Client: The target is dTDP-4-dehydrorhamnose 3,5-epimerase from Acetobacteraceae.

Target sequence: MDIQTFNIAGMILLTPPRFGDERGYFSETFNAARMKEIGISGPFVQDNHSLSCQRGVVRGLHCQLAPHAQGKLVRCTRGSIWDVGVDIRAGSPTFGQWVGATLSAENGSQLWIPTGFLHGFCTLSENAEVQYKCTDFWDRDCERSVRWDDPLLAIDWPVSEKDVILSEKDAAALPFSNVDDWFHI

Starting minibinder: MSLLGLLKDLFQRNVEKDGRVVIKFKKKLSEKVSDDILRKITKVYNRLQKVAPEKFKNAEEFAKAFLEDLKKLGLSKEVFEKIRDVLKEIAKE

Modelled complex:
């Protein structure tokens, strides 16, 4: 299994091996014991799946606060996305910094977004399908959203402001400056 | 906290150290700096942060590189000088 870490402590990009021939391949995409060995701890209690029909769809930036904070293990099962995590742990040396990665059905890569991070993605293809495993249940009262295009984050989205497709909720999300007391390192 | 983290906090919290609201400081800076310019400043910061562990030995080296790249953005004298002054305070640590 290929593992990449970043200057932002806690985020992990992983690529499970594929065993294949001319018919296709087999891959173990999740094994809780193997994930724990590399610092990706559960329990994993909820899986979510999305279909985004268009290219340039942005979903995010989202998190949940305590007591229902979520770690997310994200993969793209059809098409391609650019996936991003933003460190919002007050006191972190990398507070407000982000890491993005391309996840696709072709590359089989997965991105681990720990608790204390915002999560979002941008579709790079039509009909992109995303699946992610969560370490806690969805809770409406714990949900928080931050503007995708906040200038203090300056995320290098692979879609222009002209071409981006957002929900009304994500377009109206709070500024980054409102997150100072959500998580602490 | 890294120098880069402290820099971002000081743009938000520099007013809090004086008993003033961070939002007030950010508001005054925002009045003189459009979101587009602020985004450009943040992008320079983010780019240098990606290489900071490998490229810069200390806060002073990072601050010098950051200021050099900011000169390319065509910032007003007032905005540039405020950023420089913040970086000087951080470098004393």
């Amino acid at each position: 299994m290929d593992i990449q870490t970043f200057n932002i402590a806690g985020m992990i990009l992983l690529t499970p091996p594929r065993f294949g021939d001319e018919r296709g391949y087999f891959s173990e995409t999740f094994n809780a014991a193997r994930m724990k060995e590399i610092g990706i701890s559960g329990p994993f209690v909820q899986d979510n799946h999305s279909l985004s029909c268009q290219r340039g769809v942005v979903r995010g930036l989202h998190c949940q606060l305590a007591p229902h904070a979520q770690g997310k293990l994200v993969r793209c099962t059809r098409g391609s996305i650019w996936d991003v995590g933003v460190d919002i742990r007050a006191g972190s040396p990398t507070f407000g910094q982000w890491v993005g990665a391309t996840l696709s059905a072709e590359n089989g890569s997965q991105l681990w977004i720990p608790t204390g991070f915002l999560h979002g993605f941008c579709t790079l293809s039509e009909n992109a399908e995303v699946q992610y495993k969560c370490t806690d249940f969805w809770d409406r009262d714990c949900e928080r959203s931050v503007r995708w295009d906040d200038p203090l984050l300056a995320i290098d989205w692979p879609v222009s402001e002209k071409d981006v497709i957002l929900s009304e909720k994500d377009a109206a999300a709070l500024p980054f400056s409102n997150v100072d007391d959500w998580f602490h390192i | 906290m890294s120098l880069l983290g402290l820099l971002k906090d000081l743009f938000q919290r520099n007013v809090e150290k004086d008993g003033r609201v961070v939002i007030k400081f950010k508001k005054k800076l925002s009045e003189k700096v459009s979101d587009d310019i602020l985004r450009k400043i943040t992008k320079v910061y983010n780019r240098l942060q990606k290489v900071a562990p490998e490229k810069f030995k200390n806060a002073e080296e990072f601050a010098k590189a950051f200021l050099e790249d900011l000169k390319k953005l065509g910032l007003s004298k007032e905005v540039f000088e405020k950023i420089r002054d913040v970086l000087k305070e951080i470098a004393k640590e």

Consultant: Every structure and binding outcome here is a computed prediction, and none is a measurement.

Client: What does Arg39Trp do in the binder?

Consultant: Arg39, on helix 3, hydrogen-bonds to the backbone of target Asp149 and rests against Pro151 and Ala154 in the same loop. Computed binding goes down sharply with the swap. The candidate has no reliable placement, probably because a rigid indole cannot reproduce arginine's flexible reach to that backbone.

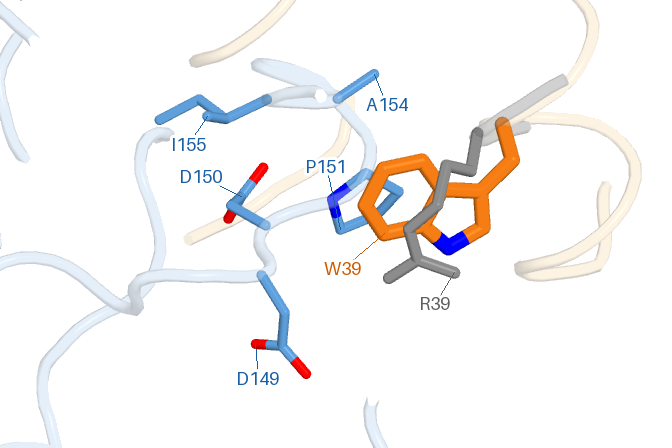
Arg39Trp overlaid on the earlier pose near target Asp149, Pro151 and Ala154, with the old side chain gray, the new one orange and target residues blue. In every panel, a dashed line is a polar contact in that particular model; the text counts only contacts that most of the models share.

Client: What about Asp35Met with Leu38Phe?

Consultant: Both helix 3 residues touch target Pro151, and the leucine also meets target Leu152. The pair is strongly disfavored by the calculation against the baseline, the best design so far. No clear pose emerges. The larger side chains may crowd the loop, though their effects cannot be separated.

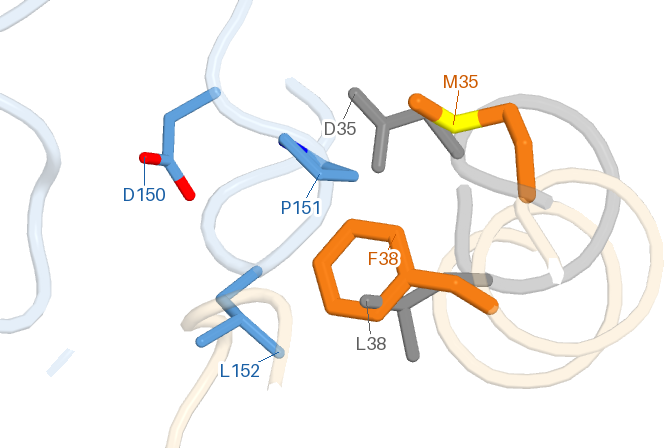
Asp35Met and Leu38Phe on the earlier pose, beside target Pro151 and Leu152.

Client: And Asn46Tyr with Gln49His?

Consultant: Further along helix 3, Asn46 hydrogen-bonds to the backbone of target Leu153, while Gln49 grazes target Pro93 and Gln97. The predicted loss is large. The binder's position becomes uncertain, perhaps because tyrosine cannot fit where a short amide reaches the backbone, although the histidine may contribute.

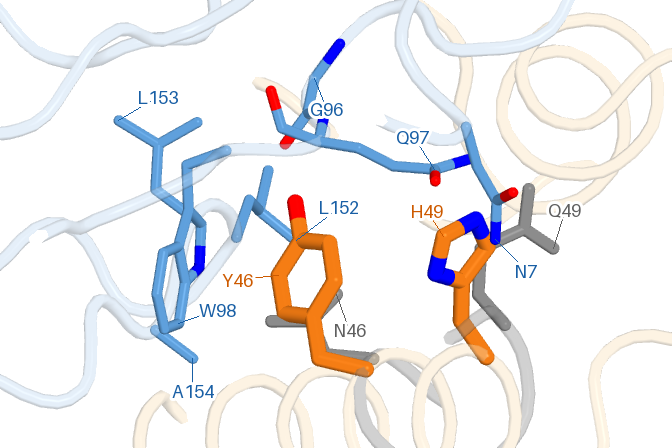
Asn46Tyr and Gln49His on the earlier pose, near target Gln97 and Leu153.

Client: How do Arg39Leu and Lys50Ile fare?

Consultant: Arg39 holds the target's Asp149 loop, and binder Lys50, also on helix 3, hydrogen-bonds through its backbone to target Asn7. Computed binding falls steeply, leaving no dependable pose. Leucine has no side-chain donor to replace arginine's, and removing positive charge near an acidic loop may also matter.

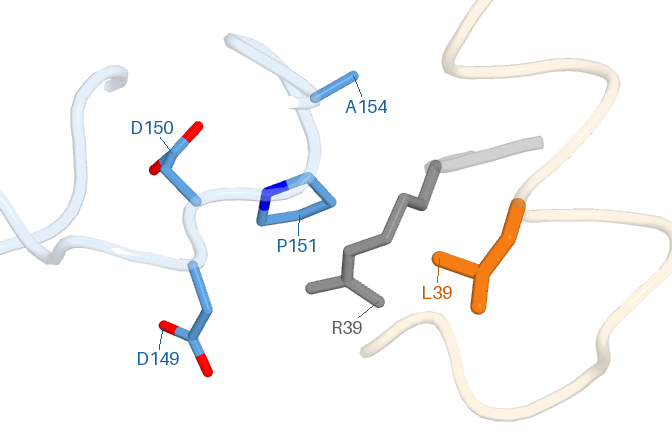
Arg39Leu with target Asp149, Pro151 and Ala154.

Client: Suppose Arg39Ile comes with Pro53Asn?

Consultant: Pro53, on helix 3, has no lasting target contact, whereas Arg39 bonds to target Asp149. The calculation heavily disfavors this candidate and cannot place it with confidence. Short, branched isoleucine cannot make arginine's hydrogen bond, a plausible cause, though replacing proline could also alter the helix.

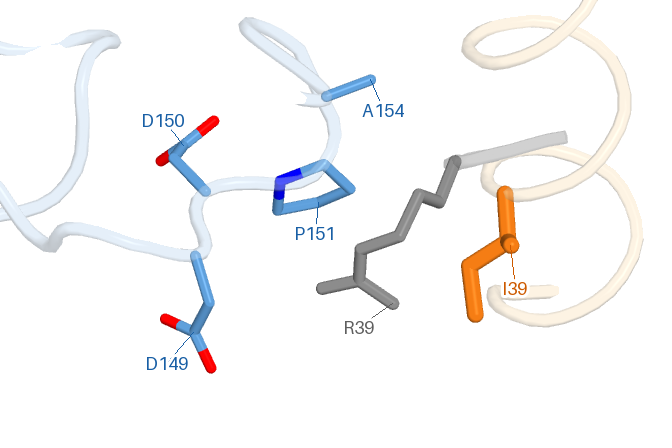
Arg39Ile on the earlier pose, beside target Asp149 and Pro151.

Client: What does Lys50Glu do alone?

Consultant: Binder Lys50 meets target Asn7 through its main chain. The swap brings a large predicted loss, with no settled pose. That contact does not explain it, since glutamate has the same backbone. Repulsion from nearby target Asp156 is one possibility.

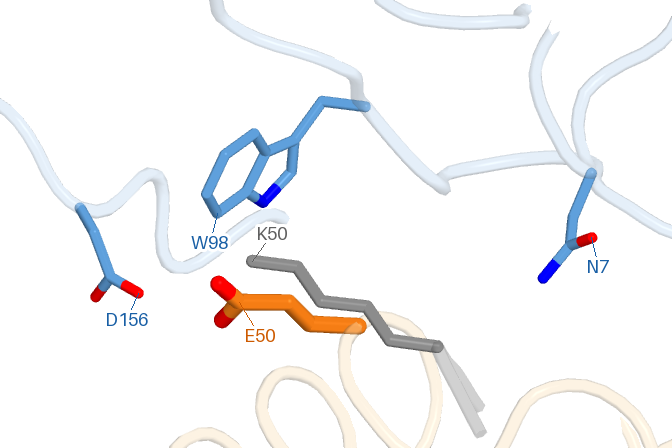
Lys50Glu on the earlier pose, with target Asn7, Trp98 and Asp156.

Client: How about Met1Trp with Arg39Met?

Consultant: Met1 lies in a binder loop without a regular partner, while Arg39 lies across target Asp149, Pro151 and Ala154. Computed binding drops far below the baseline, and the docking is unresolved. Methionine is long and flexible, so this hints that arginine's charged tip matters beyond its reach.

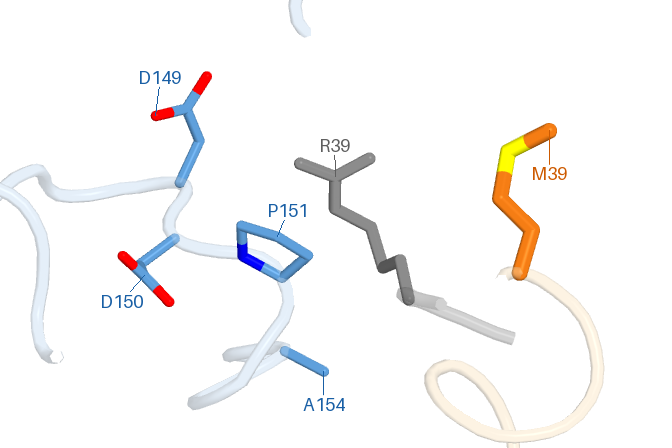
Arg39Met on the earlier pose, near target Asp149 and Ala154.

Client: And Gln12Glu with Arg39Ala?

Consultant: Gln12, on helix 1, makes no persistent target contact, and Arg39 has its bond to target Asp149. This is a heavy predicted loss. No convincing complex forms, plausibly because alanine gives up both that bond and most of the packing surface.

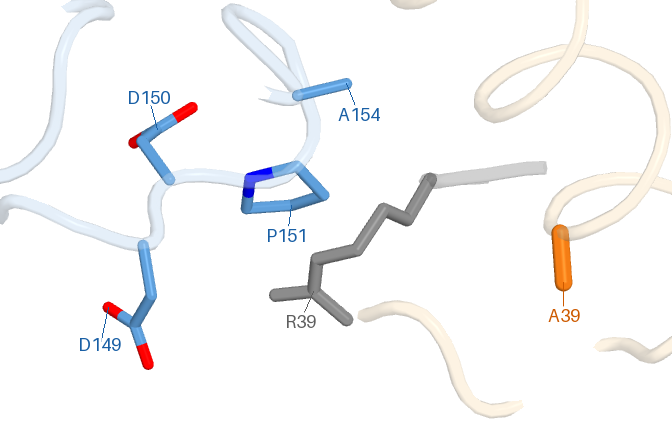
Arg39Ala on the earlier pose, facing target Asp149 and Pro151.

Client: What happens with Asn46His and Gln49Glu?

Consultant: Binder Asn46 bonds to the backbone of target Leu153, and binder Gln49 lightly brushes target Pro93 and Gln97. Computed binding goes down, though less than with the earlier pair at these positions. The pose is again uncertain. Histidine can donate a hydrogen bond, but its ring may present the donor differently from an amide.

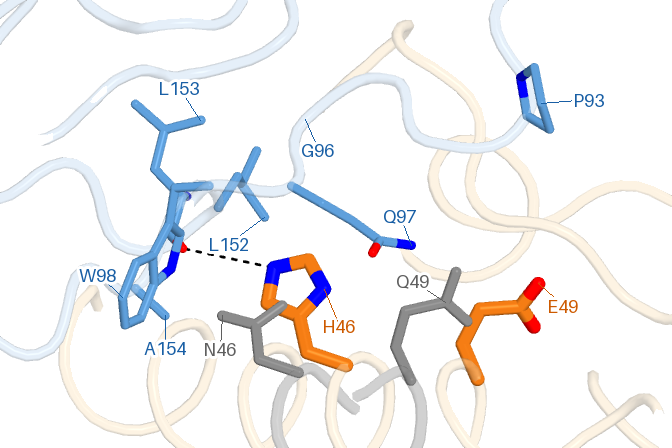
Asn46His and Gln49Glu among target Pro93, Gln97 and Leu153.

Client: What of Lys43Pro with Pro53Leu?

Consultant: Lys43, on helix 3, forms a salt bridge with target Asp156 and leans on target Ala154, while binder Pro53 has no stable partner. The candidate is strongly disfavored by the calculation and lacks a trustworthy pose. Proline at 43 removes the charge and probably distorts the contact helix too.

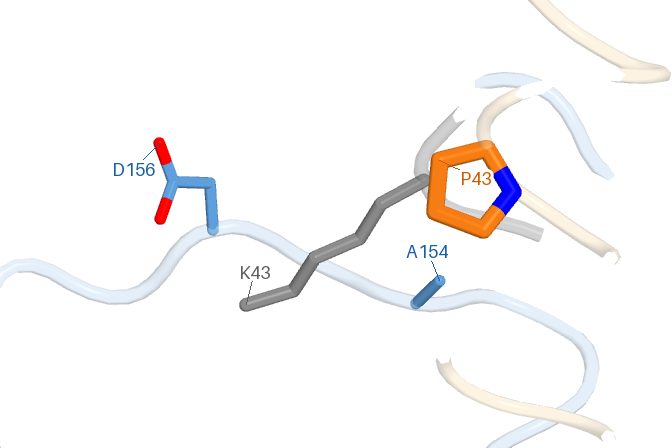
Lys43Pro beside target Ala154 and Asp156.

Client: Where do Lys8Phe and Arg39Ser lead?

Consultant: Lys8, on helix 1, does not consistently touch the target, while Arg39 engages the target's Asp149 loop. Computed binding goes down a long way, with no well-defined placement. Serine is polar, but likely too short to stand in for arginine.

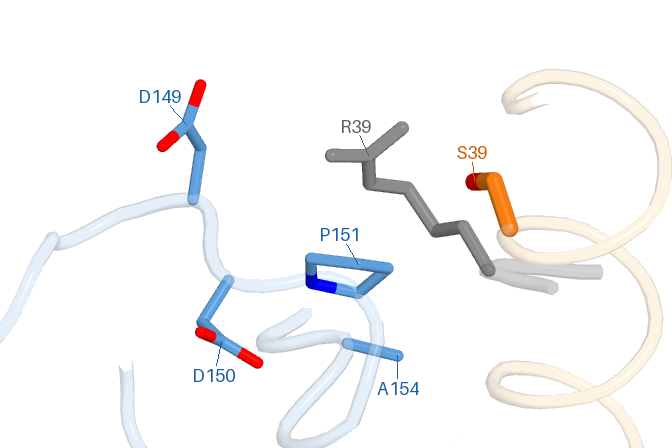
Arg39Ser on the earlier pose, with target Asp149 and Pro151.

Client: How does Leu38Phe do with Thr42Val?

Consultant: Binder Leu38 sits against target Pro151 and Leu152. Thr42, one helical turn along, bonds to the backbone of target Pro151 and touches target Leu152 and Ala154. A large predicted loss follows, and the pose is unreliable. Both candidates containing Phe38 fare badly, suggesting crowding, but neither isolates it, and valine also removes a hydroxyl.

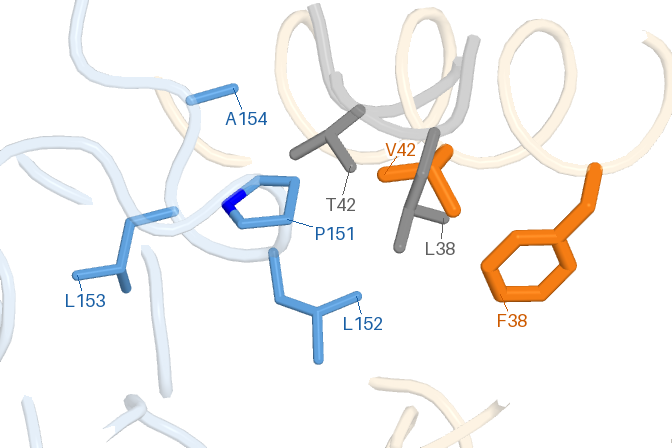
Leu38Phe and Thr42Val on the earlier pose, along target Pro151 to Ala154.

Client: And Lys8Arg with Leu38Lys?

Consultant: Of these binder residues, only Leu38 has regular partners, target Pro151 and Leu152. The calculation disfavors the pair by a wide margin and finds no firm pose. Placing a charge against that nonpolar patch is the likely cost.

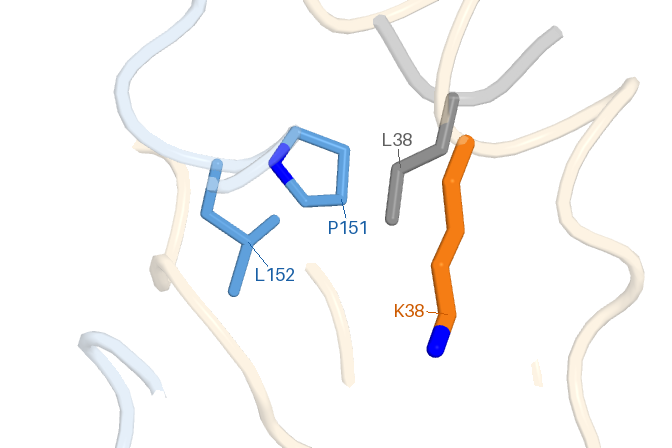
Leu38Lys on the earlier pose, next to target Pro151 and Leu152.

Client: What does Lys88Glu do?

Consultant: Lys88 sits on helix 5, with no sustained target contact. Computed binding goes up, and this candidate becomes the baseline. Glu88 has no regular partner either, but the pose shifts. Direct contacts do not explain the gain; the charge reversal might act through the binder's own fold.

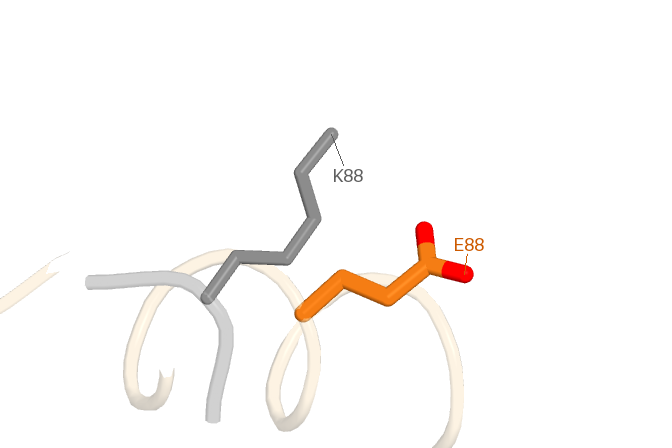
Lys88Glu, with no target residue close enough to draw.

Client: From there, what about Lys26Trp with Tyr45Phe?

Consultant: Lys26, on helix 2, has no consistent partner, and Tyr45, on helix 3, only skims target Gln97. The pair is favored by the calculation, so both swaps join Glu88 in the baseline.

Trp26 now lies against target Leu152, and Phe45 against target Gln97. The pose moves again: binder Asp18 meets target Gly91, binder Gly19 makes a backbone-to-backbone hydrogen bond with target Ser92, and binder Arg20 touches target Ala90. Binder Thr42 lets go of target Leu152. Covering leucine with an aromatic ring and widening the interface probably help, but neither swap can take sole credit.

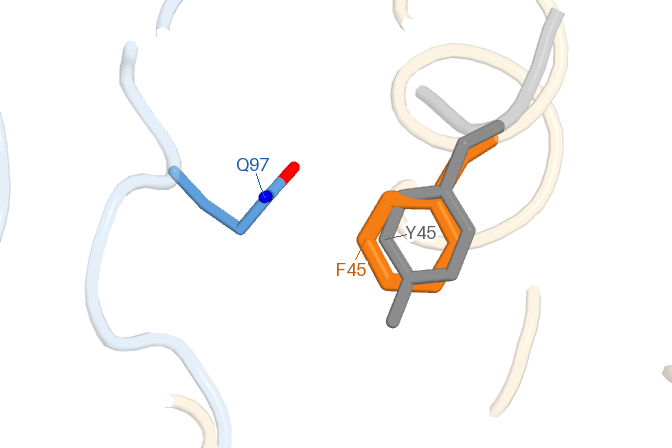
Tyr45Phe beside target Gln97.

Client: How do Lys27Ala and Arg39Glu compare with that?

Consultant: Lys27, on helix 2, touches target Ser177, while binder Arg39 still bonds to target Asp149 and contacts target Pro151. The predicted loss is severe, and no secure pose remains. Glutamate cannot donate arginine's hydrogen bond and may be repelled by the aspartate; shortening the lysine could add to the cost.

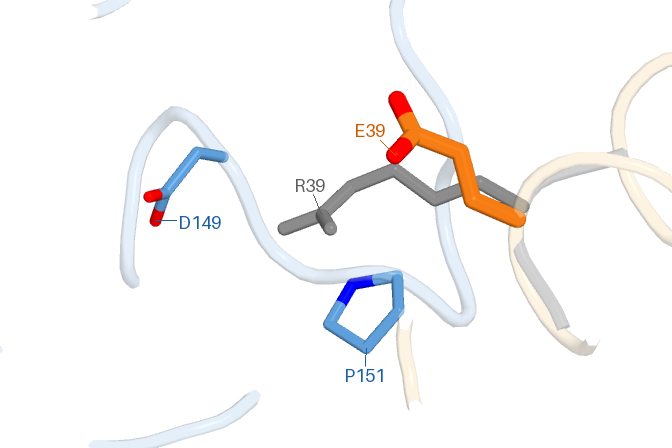
Arg39Glu near target Asp149 and Pro151.

Client: What about Thr42Val with Gln49Asn?

Consultant: In the baseline, binder Thr42 bonds to the backbone of target Pro151 and touches target Ala154, while binder Gln49 rests on target Gln97. The result is a predicted gain, and both swaps carry forward.

Val42 keeps the Ala154 contact without the hydrogen bond. Asn49 hydrogen-bonds to target Gln97 and, through its backbone, to target Asn7, which may more than compensate. Valine also appears in the earlier loss with Leu38Phe, so that result may reflect its partner swap or the different baseline.

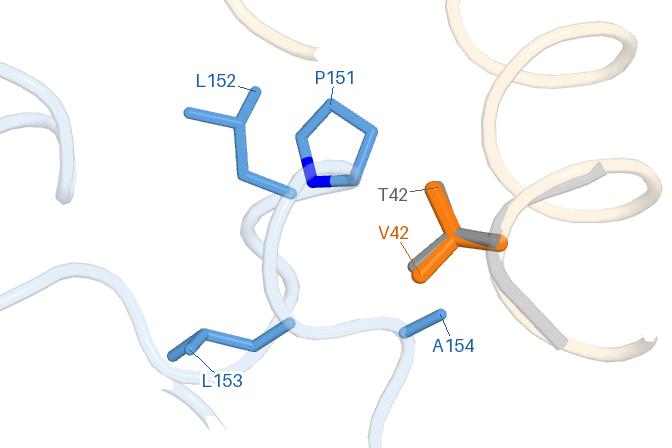
Thr42Val alongside target Pro151 to Ala154.

Client: And Arg20Lys with Arg39Ala?

Consultant: Arg20, on helix 2, lies against target Ala90 and Phe95 and forms a salt bridge with target Asp181. Binder Arg39 touches target Pro151 and now has both a salt bridge and its backbone-directed hydrogen bond with target Asp149. Computed binding goes down sharply, so the baseline stands. Lys20 retains only target Ala90, and Ala39 only target Pro151. The lost charge pairings are a likely cause, though the share of each swap is unknown.

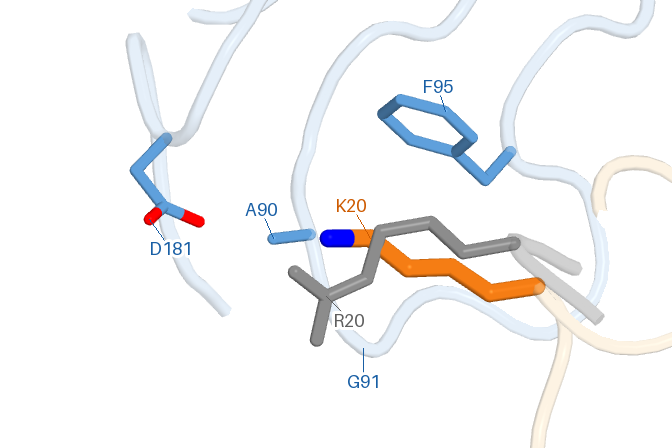
Arg20Lys with target Ala90, Phe95 and Asp181.

Client: Which design is best overall?

Consultant: It carries Lys26Trp, Thr42Val, Tyr45Phe, Gln49Asn and Lys88Glu. Its computed binding is far above the start, and its interface is confidently predicted.

Final sequence: MSLLGLLKDLFQRNVEKDGRVVIKFWKKLSEKVSDDILRKIVKVFNRLNKVAPEKFKNAEEFAKAFLEDLKKLGLSKEVFEKIRDVLEEIAKE

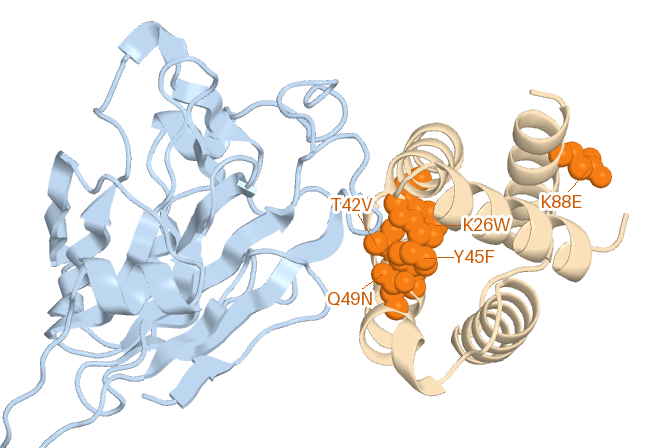
The whole final complex, target pale blue and binder pale orange, with side chains that differ from the start as orange spheres.

Client: So what does this target want from a binder?

Consultant: The predictions favor a helix along the target loop from Asp149 to Asp156, with positive side chains meeting those aspartates: binder Arg39 at the first and Lys43 at the second. Every candidate replacing Arg39 shows a large predicted loss, though only tryptophan is tested alone. Modestly sized binder residues complete that face, with Asp35 and Leu38 against target Pro151, Val42 against target Ala154, and the short amides Asn46 and Asn49 bonding to target Leu153 and Gln97 respectively.

They also favor a second patch around helix 2. Binder Trp26 covers target Leu152, Ile23 meets target Phe95 and Phe176, and Arg20 and Lys27 pair with target Asp181 and Asp180. Binder Asp18 and Gly19 bond to the target backbone at Gly91 and Ser92. Binder Phe45 and Glu88 are retained, although neither has a clear contact in the final interface.

The calculation argues against glutamate at binder position 50 and, on the weaker evidence of paired swaps, against a ring or a positive charge at 38, proline at 43 and rings at 46. Overall it prefers an unbroken contact helix, nonpolar side chains on the target's proline and leucine, and positive charges that reach the surrounding aspartates.